# Mutating a nanobody against an Emcibacter Hpt domain

The target was an Hpt domain-containing protein from Emcibacter, and the sequence used may represent just one domain of it.

Target sequence: MHHNSKKLDTDQLEQMLGGVNKTQVAPIVEELFRDFSERRAILAAAIQDRDYKSCRIQAHSLKSLSQTFGFEALNQLARKLEEACRNNDDRDIEQIAQGVFDLMGASKEALTLYLAEKGR

Starting nanobody: QVQLAETGGGLVQPGGARTLSCAASESIRSFSSMGWYRQAPGKPRELVAEIFPMDVTIYGDSLKGRFTISRDNAANTVNLQMNNLAPEDTALYYCNARLSTLVGSRDYWGQGTQVTVSS

The site comprised a helical surface and the target's N-terminal loop. In the starting model, the binder's CDR2 lay against target Ala73, Lys80, Gln95, Ile96 and Leu103 and reached along that loop. CDR1 sat by target Gln95 and Gln98, while Arg98 of CDR3 formed a salt bridge with target Asp102. Numbering is sequential along each chain and follows no antibody scheme.

All structures and outcomes here were computed predictions, and none came from an experiment. Each mutant was built on, and compared with, the template, meaning the best design up to that point.

## Met54Gly

The Met54Gly mutant was predicted to be a better binder than the starting design. In CDR2, methionine had rested against target Lys80 and Ile96, whereas glycine only grazed Lys80. Binder Phe52 gained contact with target Leu77 and Gly99, suggesting that removing the side chain let the loop settle more snugly. This mutant became the template.

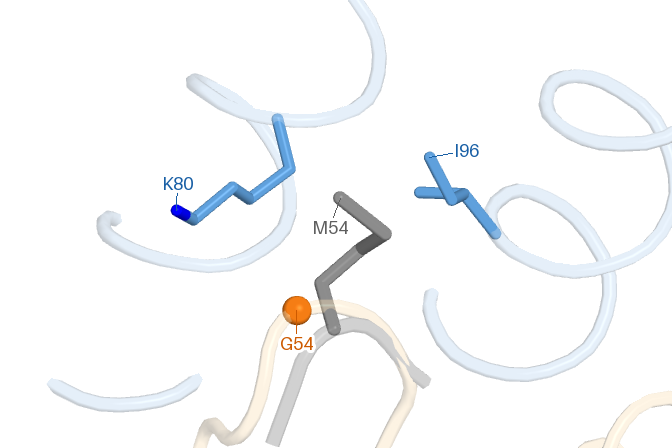
Met54Gly with target Lys80 and Ile96, showing the old side chain in gray, the new residue in orange and the target's residues in blue. Dashes in these pictures mark polar contacts in a single prediction; a bond that most other predictions lack is treated as absent in the text.

## Ser32Thr

Introduced into the template, Ser32Thr tightened predicted binding. This CDR1 position kept its contact with target Gln98 but lost a hydrogen bond to target Asp102. The backbone of binder Phe31 gained one to target Gln95, so the branched threonine may have helped position the loop. The mutation was carried forward.

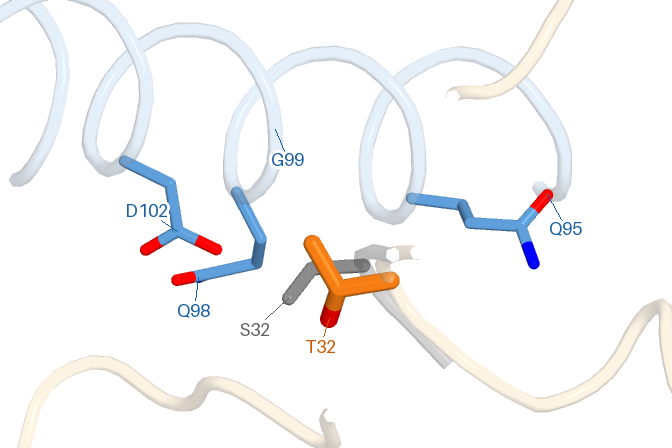
Ser32Thr with target Gln95, Gln98, Gly99 and Asp102.

## Phe52Val

The Phe52Val mutant was expected to bind far worse. The CDR2 phenylalanine had spanned target Leu77, Gly99 and Leu103, but valine reached only Leu77. It was probably too short to cover this nonpolar patch, and Phe52 stayed.

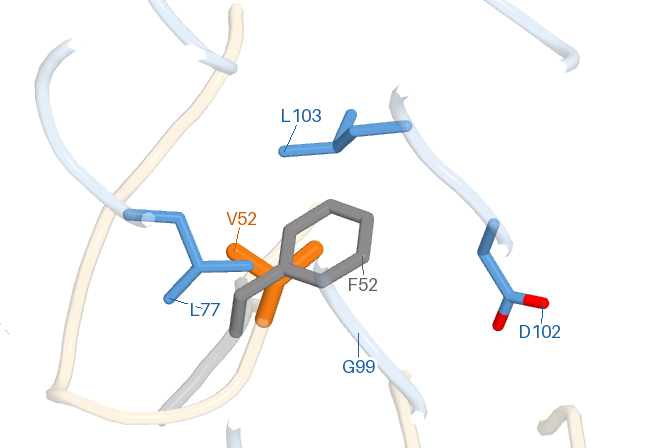
Phe52Val with target Leu77, Gly99, Asp102 and Leu103.

## Ser100Thr

Ser100Thr gave a much poorer predicted binder than the template and was dropped. Threonine kept this CDR3 position's hydrogen bond to target Asp102 and also pressed against that residue. The extra methyl group may have crowded the site, although the contacts did not clearly explain so large a loss.

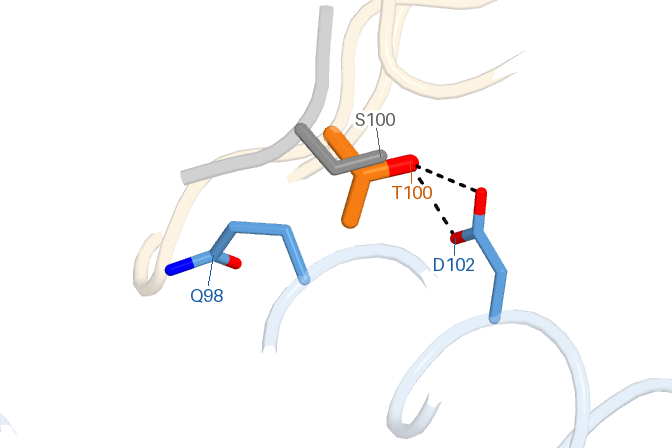
Ser100Thr with target Gln98 and Asp102.

## Arg98Ile

Placing Arg98Ile in the template greatly loosened modelled binding, so arginine was retained. By this stage the CDR3 arginine only brushed target Asp102, as did isoleucine. Losing a positive charge near that carboxylate could have mattered, but the contacts showed no difference.

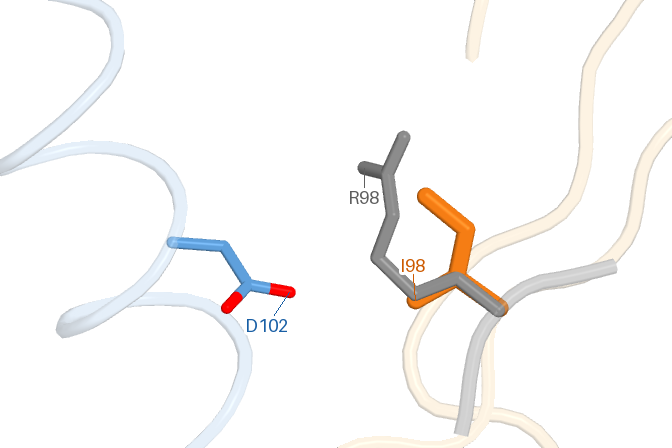
Arg98Ile with target Asp102.

## Gly54Ile

The Gly54Ile mutant was predicted to bind far worse and was discarded. Glycine had lain lightly against target Lys80. With isoleucine, the complex could not be modelled reliably, leaving no new contacts to interpret. A bulky, branched residue may not have fitted this part of CDR2.

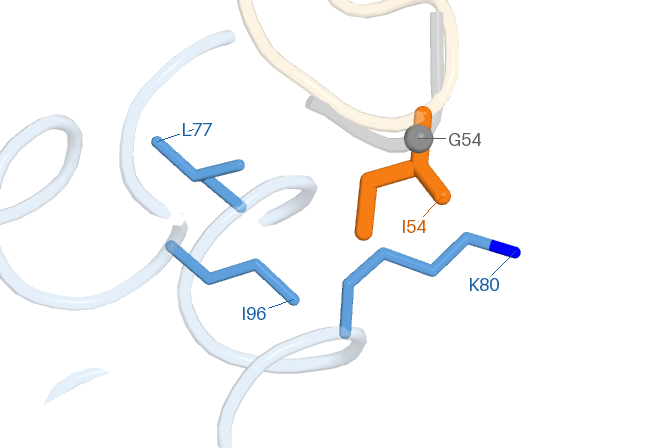
Gly54Ile with target Leu77, Lys80 and Ile96.

## Phe52Ile

Phe52Ile was a much weaker binder than the template in the prediction and was not kept. Isoleucine held on to target Leu103 but lost Leu77 and Gly99. As with valine, a hydrophobic side chain apparently could not replace the breadth of the aromatic ring.

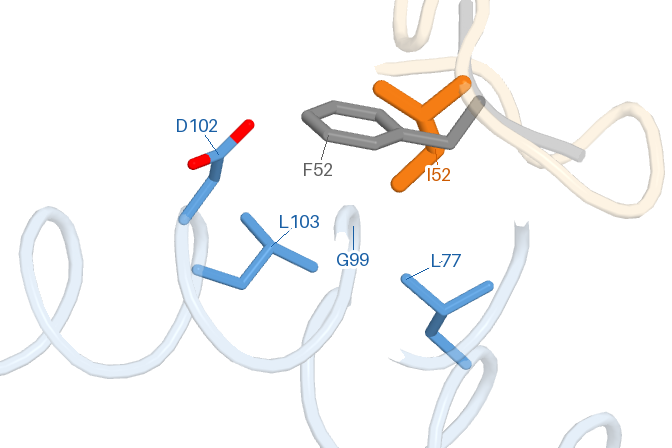
Phe52Ile with target Leu77, Gly99, Asp102 and Leu103.

## Pro53Gly

Built into the template, Pro53Gly strengthened computed binding. Proline had leaned on target Gln95 and Ile96, while glycine just skimmed these and Leu77. Binder Arg29 came to rest against target Arg91, despite their like charges, and binder Ile58 regained contact with target Ala73. A smaller, more flexible CDR2 probably allowed a better overall fit. This mutant became the template.

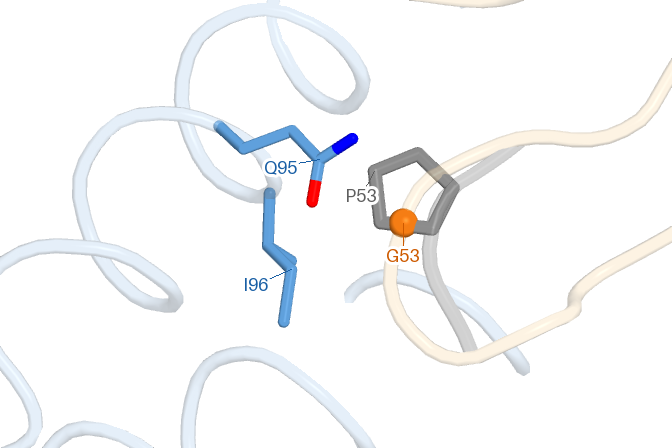
Pro53Gly with target Gln95 and Ile96.

## Ile28Asn

The Ile28Asn mutant was expected to bind far worse and was set aside. The CDR1 isoleucine had only grazed target Gln95, and asparagine made no consistent contact. However, neighboring binder Arg29 lost both its contact with target Arg91 and its salt bridge to target Asp92. Ile28 may therefore have supported the shape of CDR1.

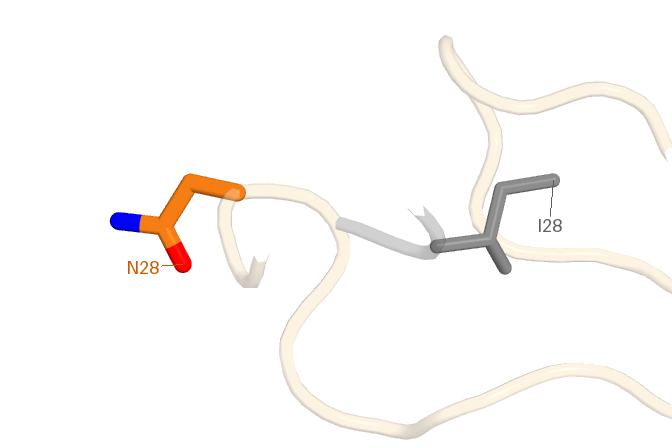
Ile28Asn, with the old binder overlaid on the new pose and no target residue near enough to draw.

## Thr101Ile

Thr101Ile yielded a poorer predicted binder, so threonine stayed. This CDR3 residue had made slight contact with target Gln98, which isoleucine did not maintain. A small polar side chain may have suited this edge of the site better, though the contacts offered little evidence.

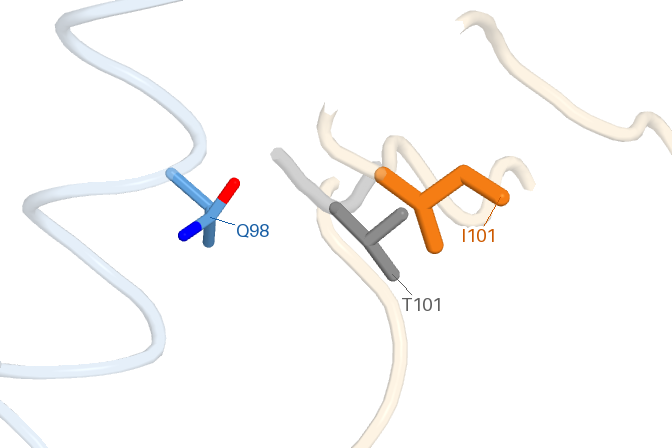
Thr101Ile with target Gln98.

## Val56Tyr

Added to the template, Val56Tyr left predicted binding about the same. In CDR2, valine had contacted target Gln76 and Leu77, and tyrosine extended this to Ala73 and Lys80. Binder Glu50 gained a salt bridge to target Lys7, but binder Thr57 lost its hydrogen bonds to the backbone of target His3 and Ser5. The gains and losses seemed to cancel, and the template was unchanged.

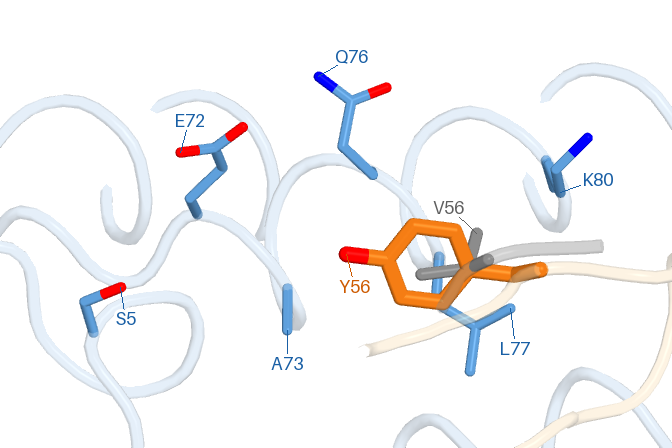
Val56Tyr with target Ser5, Glu72, Ala73, Gln76, Leu77 and Lys80.

## Gly54Gln

The Gly54Gln mutant was computed to bind worse and was dropped. Glycine's light contacts with target Lys80 and Ile96 gave way to a backbone hydrogen bond with target His2, and binder Arg29 no longer rested on target Arg91. Accommodating the side chain probably displaced the loop.

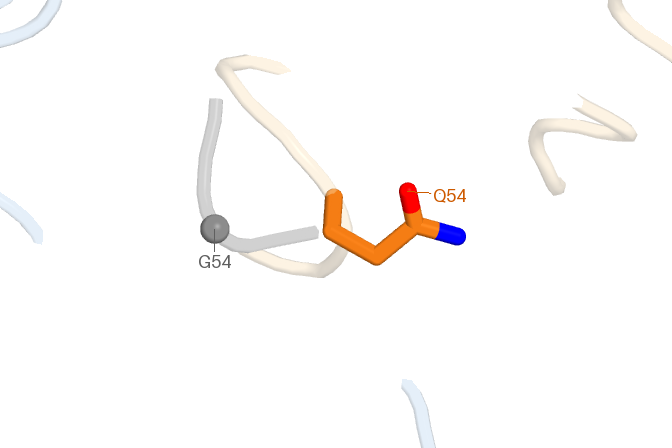
Gly54Gln, with the old binder superimposed on the new pose and no target residue close enough to show.

## Asp55Gln

Asp55Gln made a far weaker predicted binder and was not adopted. The CDR2 aspartate had lain against target His2, whereas glutamine instead met target Lys80 and hydrogen-bonded to it. That bond evidently did not compensate, perhaps because the His2 contact and a negative charge near Lys80 were both gone.

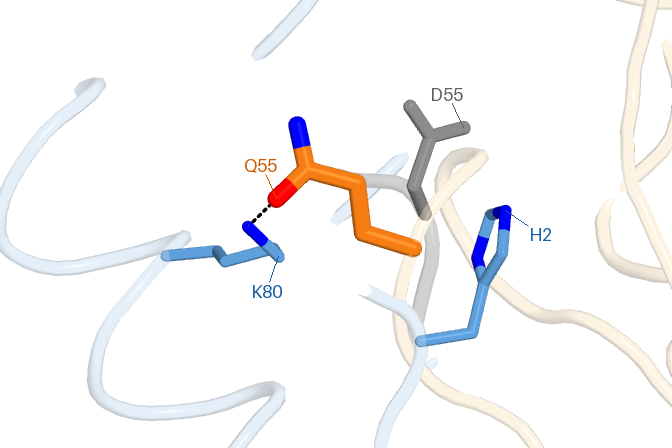
Asp55Gln with target His2 and Lys80.

## Gly54Thr

In the template, Gly54Thr sharply weakened modelled binding, and glycine was kept. Threonine nestled against target Leu77, Lys80 and Ile96, making fuller contact than glycine had. Yet binder Arg29 lost its hold on target Arg91 and Asp92. Glycine had now outperformed methionine, isoleucine, glutamine and threonine here, suggesting that a side chain interfered with the wider fit.

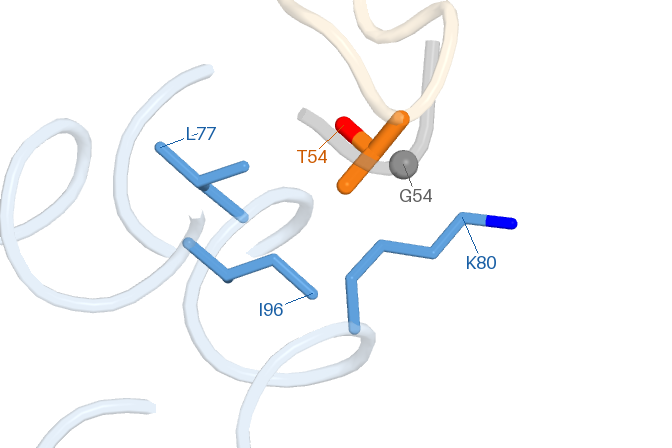
Gly54Thr with target Leu77, Lys80 and Ile96.

## Phe52Asn

The Phe52Asn mutant was expected to bind much worse and was discarded. Asparagine retained target Leu77 but lost Gly99 and Leu103. Its small, polar amide was presumably a poor cover for this hydrophobic surface.

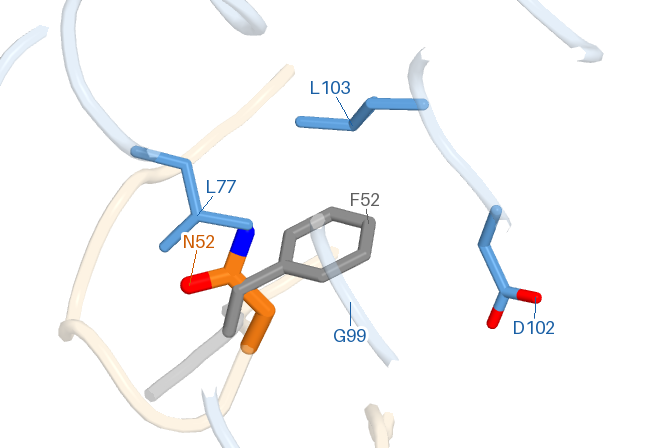
Phe52Asn with target Leu77, Gly99, Asp102 and Leu103.

## Gly53Val

Gly53Val was predicted to be a worse binder than the template and was not kept. Valine restored the firmer contact with target Gln95 and Ile96 that proline had made. However, binder Phe31 lost its backbone hydrogen bond to Gln95, and binder Arg29 drew back from target Arg91. Bulk here may have held CDR1 away from the target.

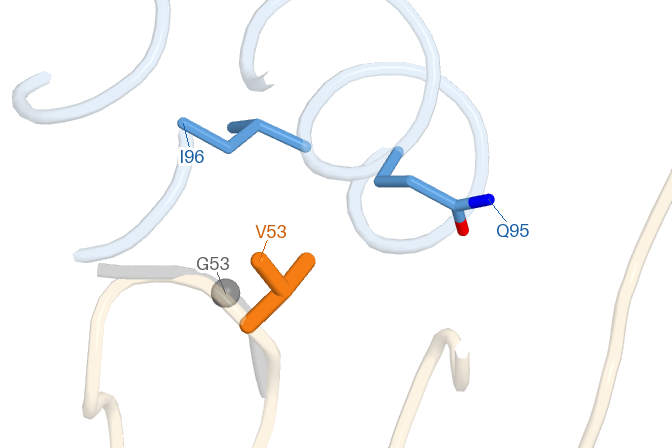
Gly53Val with target Gln95 and Ile96.

## Asp55Gly

Introducing Asp55Gly loosened computed binding, so aspartate stayed. The contact with target His2 dwindled to a light touch, with no other contact changes. Like the glutamine mutant, this suggested that aspartate's charge or its fit against His2 was useful.

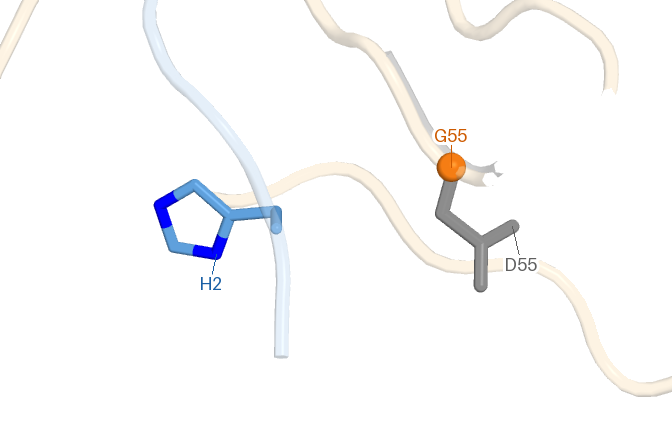
Asp55Gly with target His2.

## Phe52Val with glycine at position 53

On the template that now carried Gly53, the Phe52Val mutant was predicted to bind worse and was dropped. This time valine reached target Gly99 and Leu103 but lost Leu77. The penalty was milder than before, but valine again covered only part of the patch that phenylalanine spanned.

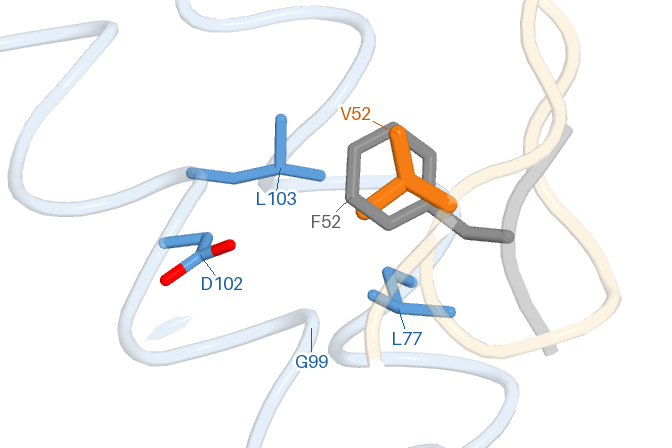
Phe52Val with target Leu77, Gly99, Asp102 and Leu103.

## Gly53Glu

Gly53Glu gave a weaker predicted binder, and glycine was retained. Glutamate lay against target Ile96 but brought its negative charge close to target Asp92, while binder Arg29 lost contact with target Arg91. Repulsion may have contributed, although the results with proline and valine suggested that bulk alone was unfavorable.

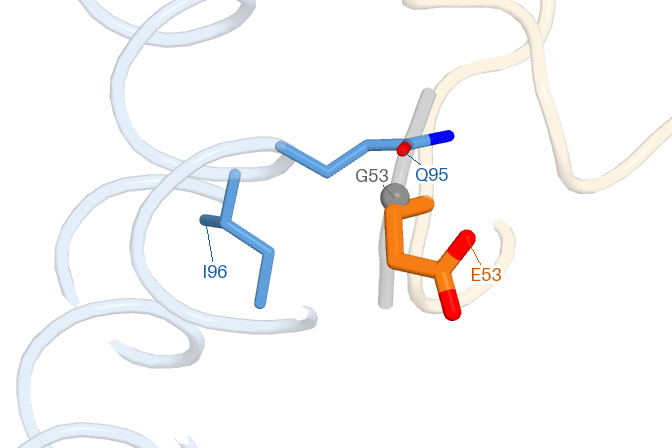
Gly53Glu with target Gln95 and Ile96.

## The best design

The best design combined Ser32Thr, Pro53Gly and Met54Gly. It was predicted to bind far better than the starting nanobody, and its interface was modelled with confidence.

Final sequence: QVQLAETGGGLVQPGGARTLSCAASESIRSFTSMGWYRQAPGKPRELVAEIFGGDVTIYGDSLKGRFTISRDNAANTVNLQMNNLAPEDTALYYCNARLSTLVGSRDYWGQGTQVTVSS

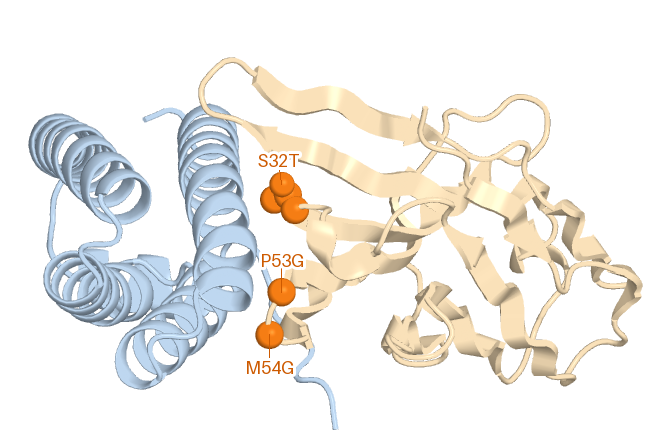
The final complex, with the target in pale blue, the binder in pale orange and the positions that differ from the start as orange spheres.

## What this target wants from a binder

In CDR2, the predictions favored a broad aromatic side chain at position 52, with phenylalanine covering target Leu77, Gly99 and Leu103. They favored glycine at 53 and 54, followed by aspartate at 55 beside target His2. Position 56 accepted valine or tyrosine. Binder Thr57, Ile58 and Tyr59 lay along the target's N-terminal loop, though they were never mutated.

In CDR1, the predictions favored hydrophobic Ile28, and threonine at 32 against target Gln98. Binder Arg29, also never mutated, formed a salt bridge with target Asp92 and, like Phe31, a backbone hydrogen bond with target Gln95. In CDR3, they favored positively charged Arg98 and small Ser100 near target Asp102, along with polar Thr101.

The predictions argued against smaller, nonaromatic residues at 52, added bulk at 53 or 54, negative charge at 53 and removal of the aspartate at 55. Extra contact at a mutated residue was a poor guide, since it often came with losses elsewhere in the interface.